The surface this binder covers is a mostly helical face of a LuxR family transcriptional regulator from Gordonia, where a strip of aliphatic side chains runs between polar and charged edges. The binder is a 75-residue minibinder. All structures and binding changes described here are predictions from a computational model, and none comes from observation.

Target sequence: MTNAIVREHYSSPVLSDREVDVLVRWVADRPMREIARDLFITDATVRTHLVRIRGKYRAAGRPATTKIALLVRAIEDGYTTINEIAASVGRANAPAAQPCDGAVRRPGRLAG

Starting binder: PSPREEAFAKIADYIEEKIPEIESFEDILEVLAEQFDKYGPYDEDDDEVNRANIIFFVEQYDKMSAALEAKRAAQ

Predicted complex (target, then binder):
Amino acid sequence: MTNAIVREHYSSPVLSDREVDVLVRWVADRPMREIARDLFITDATVRTHLVRIRGKYRAAGRPATTKIALLVRAIEDGYTTINEIAASVGRANAPAAQPCDGAVRRPGRLAG
Amino acid sequence: PSPREEAFAKIADYIEEKIPEIESFEDILEVLAEQFDKYGPYDEDDDEVNRANIIFFVEQYDKMSAALEAKRAAQ
Repeated sequence: MTNAIVREHYSSPVLSDREVDVLVRWVADRPMREIARDLFITDATVRTHLVRIRGKYRAAGRPATTKIALLVRAIEDGYTTINEIAASVGRANAPAAQPCDGAVRRPGRLAG
Repeated sequence: PSPREEAFAKIADYIEEKIPEIESFEDILEVLAEQFDKYGPYDEDDDEVNRANIIFFVEQYDKMSAALEAKRAAQ
């Protein structure tokens, strides 16, 4: 009975603050060089963080090999929301994100 | 049609067929992750491809979540 019951991991401090910073920017479609620049690290270090993040999800039984899969994990764990992602990539498409915040049911704010 | 347009069309068609089977928001996320892993164009170094993928992901999520809510209200 190895159900995916841990699929929803609501209180695990799995990622470091730096890993969260990398994850949120990566899944919001920031170029790797912008992430590195903003965090004062190298592209190689960003890649190392992404490897660690994927490893932590794989160790938790929730593998995430692609960017969209990582985005799904970030939403599931409350590191970001659909609304935040839509805002980051479709600034001119505001009508879809306006009064109908479809993801408001899970306002996964970063609480730290 | 570009490879990206063909991939998105395949995903959109599958989503339309899958909507009646969706029973939870977790199902939505898993279906989308699987479809993009299988058919989505993916190029870590191509910002336009990555942005298009995320925009399309958001559009499909909104469609599926709205359909799920409508189905639950009818039940």

At the outset the binder lays its second and third helices across this face. From helix 2, Leu29, Ala33 and Phe36 cover the target's Ile68, Val72, Ile75 and Glu76. From helix 3, Phe57 lies among the target's aliphatic residues, Ile54 and Ile55 meet target Val89, and Tyr61 rests on target Ile82. Each mutant is compared with the baseline, the best design up to that point, which is initially this starting binder.

The mutant p.Asp47Asn/p.Phe57Val is predicted to bind worse, so the baseline stays. The Phe57 ring reaches the target's Ile68, Leu71, Val72, Ile75 and Ile82, whereas valine keeps only Ile68, and the binder shifts, bringing its Tyr42 against target Thr66. Position 47 grazes target Asp29 as either acid or amide. The lost hydrophobic packing is the likelier cause, although the changes are not separated.

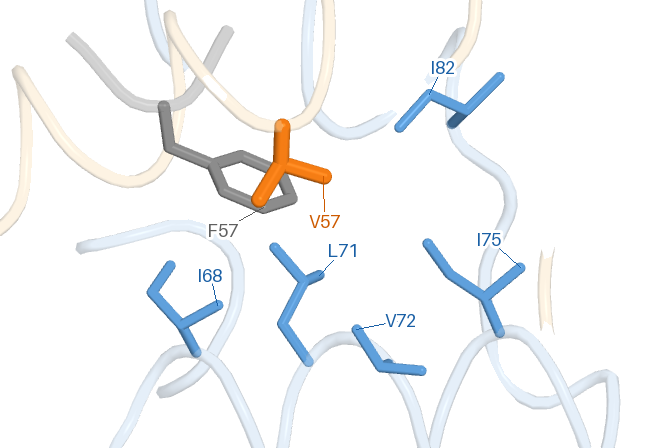
The p.Phe57Val change beside target Ile68, Leu71, Val72, Ile75 and Ile82, with the old side chain gray, the new one orange and target residues blue. Each close-up shows one of several predicted models, with close polar atoms joined by dashes; the text follows the consensus of the predictions, so the two can differ.

With p.Leu32Val/p.Tyr61Ile the design ranks worse, and neither change is kept. Position 32, in helix 2, has no lasting target contact in either form, and isoleucine at 61 still meets target Ile82. The contacts therefore leave the loss unexplained. A broad ring may cover Ile82 better, or the shorter valine may support the binder's own fold less well.

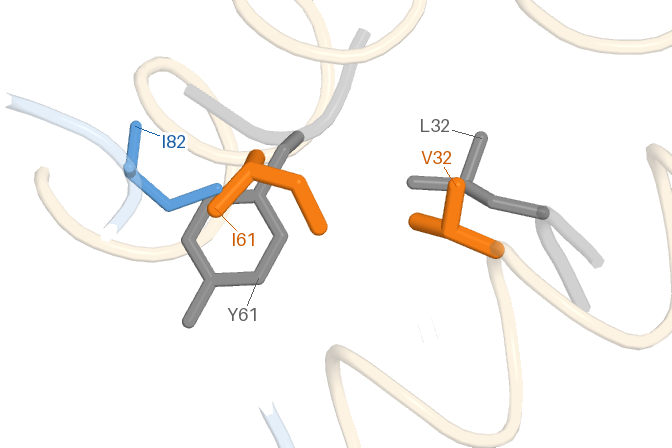
The p.Leu32Val and p.Tyr61Ile changes, with target Ile82.

The pair p.Glu44Ala/p.Tyr61Arg is strongly disfavored by the calculation and is dropped. In the binder's loop, Ala44 brushes target Trp26 where glutamate had no stable partner, and Tyr42 settles on target Thr66. Arg61 still lies against target Ile82, but brings a flexible, charged side chain to a nonpolar partner. Both replacements of Tyr61 thus accompany a loss, which suggests that the ring matters, though each comes with another change.

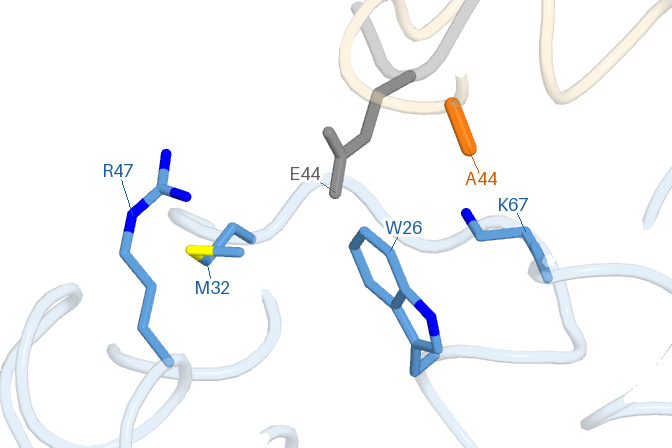
The p.Glu44Ala change, with target Trp26, Met32, Arg47 and Lys67.

The mutant p.Ala33Lys/p.Tyr42Ile/p.Asp43Glu ranks better and becomes the baseline. Ala33 touches only target Val72, while lysine extends over Ala69, Val72 and Arg73 as the binder repositions. Its long methylene chain can act as a hydrophobic surface, perhaps offsetting the cost of a positive charge near Arg73. Loop positions 42 and 43 have no persistent target contact before or after. The gain belongs to the set, since no change is made alone.

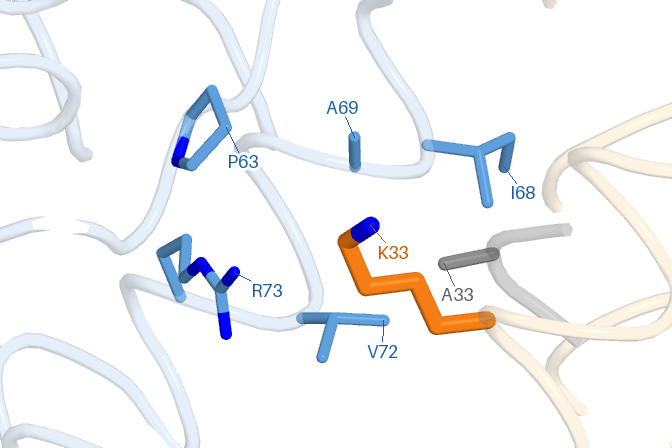
The p.Ala33Lys change, with target Pro63, Ile68, Ala69, Val72 and Arg73.

On that background, p.Asp62Arg is predicted to bind better and is carried forward. The helix 3 aspartate has no regular partner on the target, whereas the longer arginine hydrogen-bonds to target Asn83. Binder Val58 also gains packing on target Ile82, while binder Arg51 loses its bond to the backbone of target Val89. This single change owns the gain, but the benefit could come from removing the acid as well as from adding the bond.

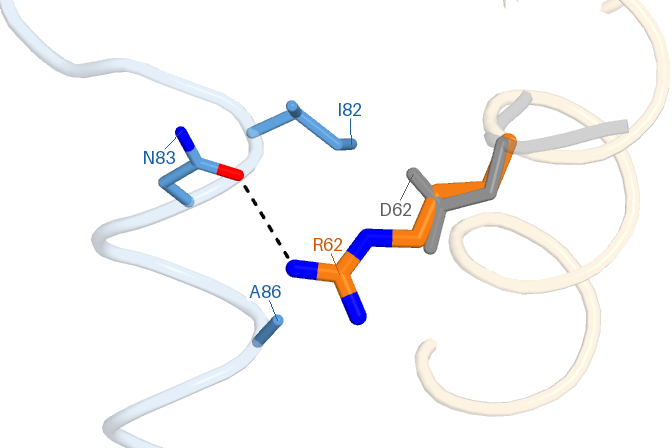
The p.Asp62Arg change, with target Ile82, Asn83 and Ala86.

The calculation favors p.Gly40Phe/p.Ile55Val, and both changes enter the baseline. Locally little happens: Phe40 in the loop just reaches target Thr66, and Val55 sits on target Val89 as isoleucine does. The new bonds form elsewhere. Binder Glu43 makes a salt bridge to target Arg54 and a hydrogen bond to the backbone of target Lys67, and binder Lys33 bonds to the backbone of target Pro63. Replacing a flexible glycine may settle the loop so that Glu43 can engage, but the part played by Val55 is not isolated.

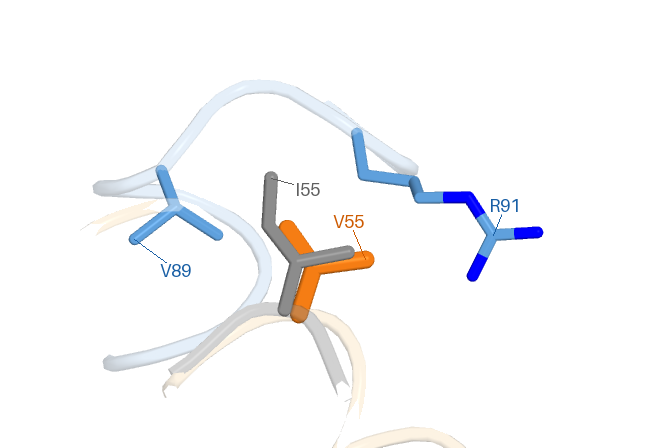
The p.Ile55Val change, with target Val89 and Arg91.

The mutant p.Val58Ile/p.Arg62Gly ranks about level with the baseline and is not adopted. Ile58 spreads from target Ile82 onto Ile85 and Ala86, while Gly62 gives up the bond to target Asn83 and binder Phe57 loses target Ile75. Gains and losses may cancel, or none may weigh much.

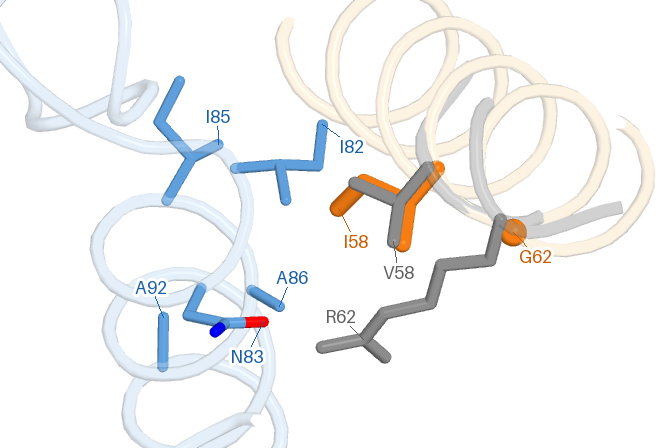
The p.Val58Ile and p.Arg62Gly changes, with target Ile82, Asn83, Ile85 and Ala86.

Predicted binding is essentially unchanged by p.Asn50Gln, so the baseline holds. Either amide lies against target Lys67, but the surrounding contacts rearrange. Binder Glu43 trades its salt bridge with target Arg54 for packing on Lys67, and binder Arg51 engages target Val89 and the backbone of Asp29. Binder Asn53 and Phe57 lose target Ile68 and Ile75, respectively. This edge appears to allow several arrangements of similar merit.

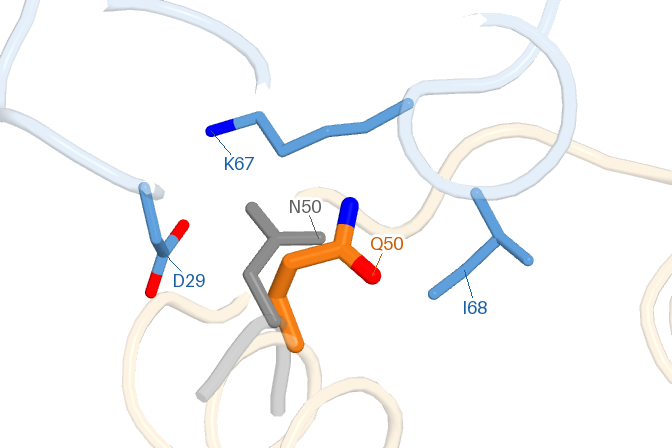
The p.Asn50Gln change, with target Asp29, Lys67 and Ile68.

For p.Asp37Met/p.Ile54Thr/p.Glu59Arg the calculation has no clear preference, and the baseline is retained. Met37 only skims the target's Thr65, Thr66 and Ala69, and position 59 stays out of steady contact. Thr54, branched like isoleucine, preserves the packing on target Asp29 and Val89, so some polarity seems acceptable there. Binder Val58 gains target Ile85, while Lys33 lets go of target Pro63, Ala69 and Arg73.

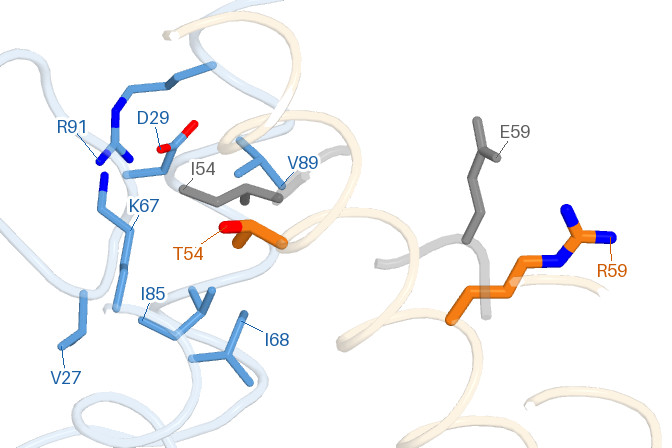
The p.Ile54Thr and p.Glu59Arg changes, with target residues including Asp29, Lys67, Ile68, Ile85 and Val89.

The single change p.Val55Thr ranks much the same and is left aside. Swapping a methyl for a hydroxyl reduces the packing on target Val89 to a light touch, and binder Lys33 loses its bond to target Pro63. Neither interaction seems to contribute much.

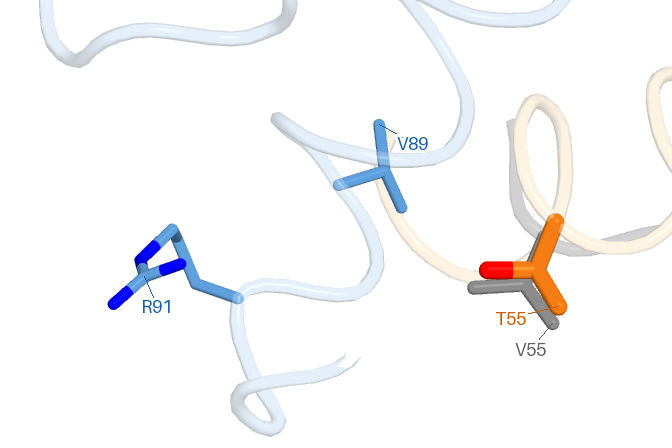
The p.Val55Thr change, with target Val89 and Arg91.

The mutant p.Glu43Asp/p.Ile54Lys/p.Phe57Gln is predicted to bind far worse and is discarded. The model cannot place it on the target with confidence, so only the old contacts can guide us. Aspartate shortens the side chain that reaches target Arg54 and Lys67, lysine puts a charge where Ile54 meets target Asp29 and Val89, and glutamine replaces the ring on the hydrophobic strip. Any of these could contribute.

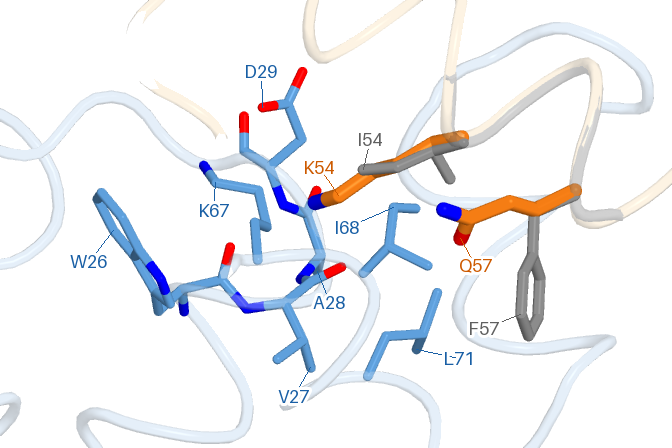
The p.Ile54Lys and p.Phe57Gln changes, laid onto the baseline's pose, with target residues including Val27, Asp29, Lys67, Ile68 and Leu71.

With p.Glu48Ala/p.Arg62Gly the ranking hardly moves, and the baseline stands. Position 48 has no lasting target contact either way. Gly62 again forfeits the bond to target Asn83, while binder Val58 leaves target Ile82 and binder Arg51 gains target Val89. Since glycine is tolerated with different accompanying changes, the earlier benefit at 62 may owe more to losing aspartate than to that bond.

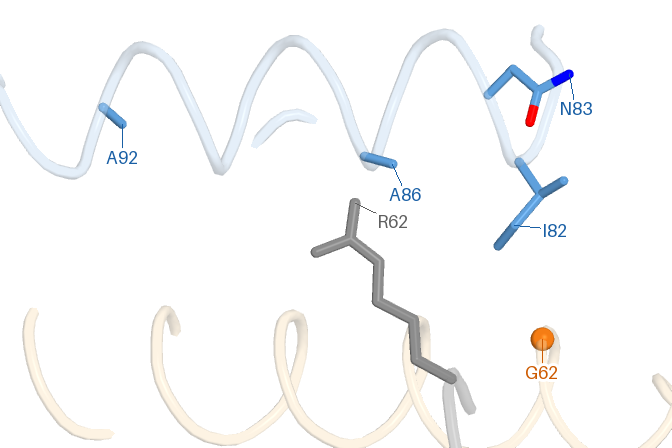
The p.Arg62Gly change, with target Ile82, Asn83, Ala86 and Ala92.

On its own, p.Phe36Leu is disfavored by the calculation, and phenylalanine stays. Leucine still meets target Ile68, but binder Lys33 loses target Pro63 and Val58 loses target Ile82. Those contacts also vanish in neutral mutants, so they are an unconvincing explanation. More plausibly, the larger, flat ring fills the space over Ile68 better.

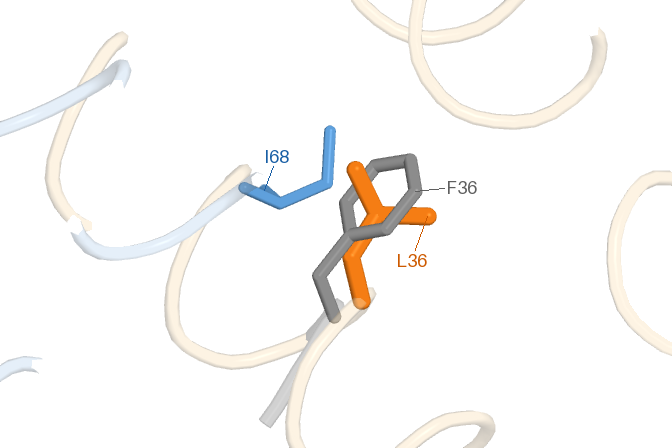
The p.Phe36Leu change, with target Ile68.

The mutant p.Lys33Leu is predicted to bind about as well as the baseline, which keeps its lysine. Leucine retains the packing on target Ala69 and Val72, and sheds both the bond to Pro63 and the contact with like-charged Arg73. The useful feature at 33 is probably the nonpolar reach that these side chains share.

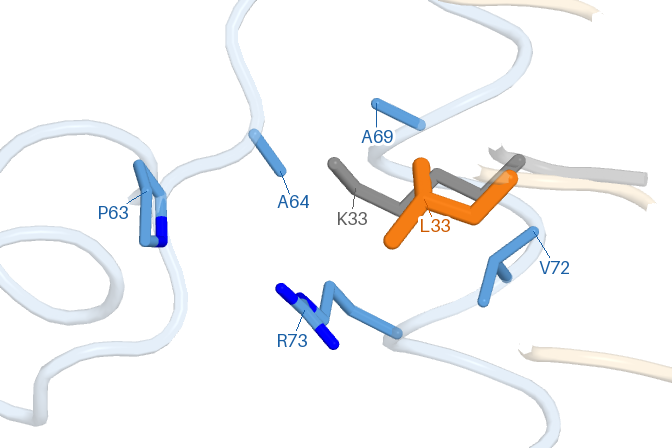
The p.Lys33Leu change, with target Pro63, Ala64, Ala69, Val72 and Arg73.

The combination p.Asp47His/p.Arg51Val/p.Phe57Gln ranks far worse and is not taken up. No reliable bound arrangement emerges. In the baseline, Asp47 and Arg51 only graze the target around Asp29 and Val89, whereas Phe57 is extensively packed. Glutamine at 57 is common to both mutants that cannot be placed, making a polar group on the aliphatic strip the leading suspect.

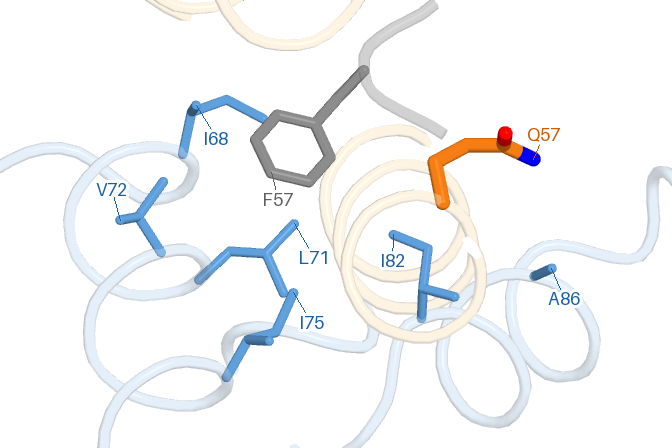
The p.Phe57Gln change, laid onto the baseline's pose, with target Ile68, Leu71, Val72, Ile75, Ile82 and Ala86.

The calculation is indifferent to p.Asp37Ala/p.Asn50Ala, leaving the baseline in place. Ala37 loses the faint contacts with target Thr66 and Ala69, and Ala50 leaves target Lys67 and merely brushes Asp29. Binder Lys33 also withdraws from target Pro63, Ala69 and Arg73. These peripheral interactions appear dispensable.

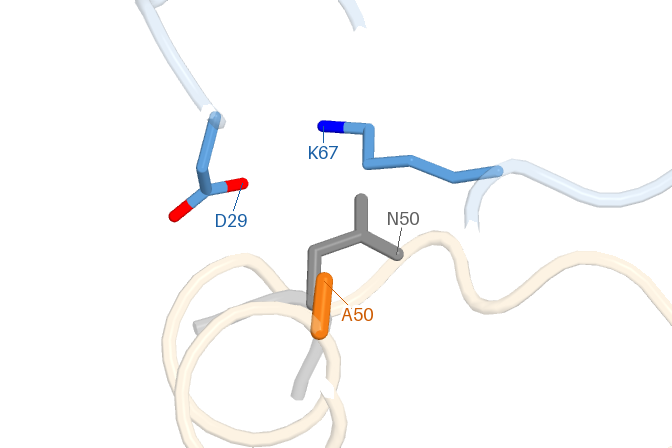
The p.Asn50Ala change, with target Asp29 and Lys67.

The best design overall is p.Ala33Lys/p.Gly40Phe/p.Tyr42Ile/p.Asp43Glu/p.Ile55Val/p.Asp62Arg. It ranks far better than the starting binder, and its interface is predicted with confidence.

Final binder: PSPREEAFAKIADYIEEKIPEIESFEDILEVLKEQFDKYFPIEEDDDEVNRANIVFFVEQYRKMSAALEAKRAAQ

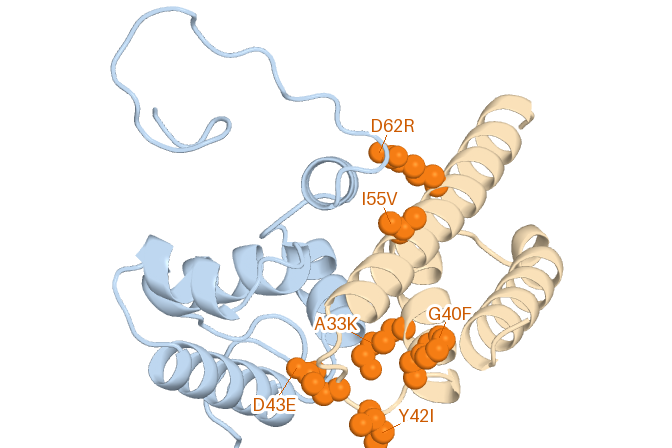
The final complex, with the target pale blue, the binder pale orange and side chains that differ from the start as orange spheres.

For this target, the predictions chiefly favor aromatic cover of the aliphatic strip. Binder Phe57 spans target Ile68, Leu71, Val72, Ile75 and Ile82, flanked by Phe36 on Ile68 and Tyr61 on Ile82. Only Phe36 is tested alone, but every mutant that replaces one of these rings with a smaller, polar or charged side chain ranks worse, so such replacements are best avoided.

Around that core, the predictions accept lysine or leucine at binder position 33, over target Ala69 and Val72, and prefer arginine to aspartate at 62, near target Asn83, with glycine apparently serving too. The favored loop carries Phe40, Ile42 and Glu43, with the glutamate reaching target Arg54 and Lys67, though their separate contributions are unresolved. Branched residues suit positions 54 and 55 near target Val89, including threonine, while lysine at 54 remains suspect. Positions 37, 48, 50 and 59 look permissive, and individual hydrogen bonds at the rim can be lost with little predicted cost while the rings remain.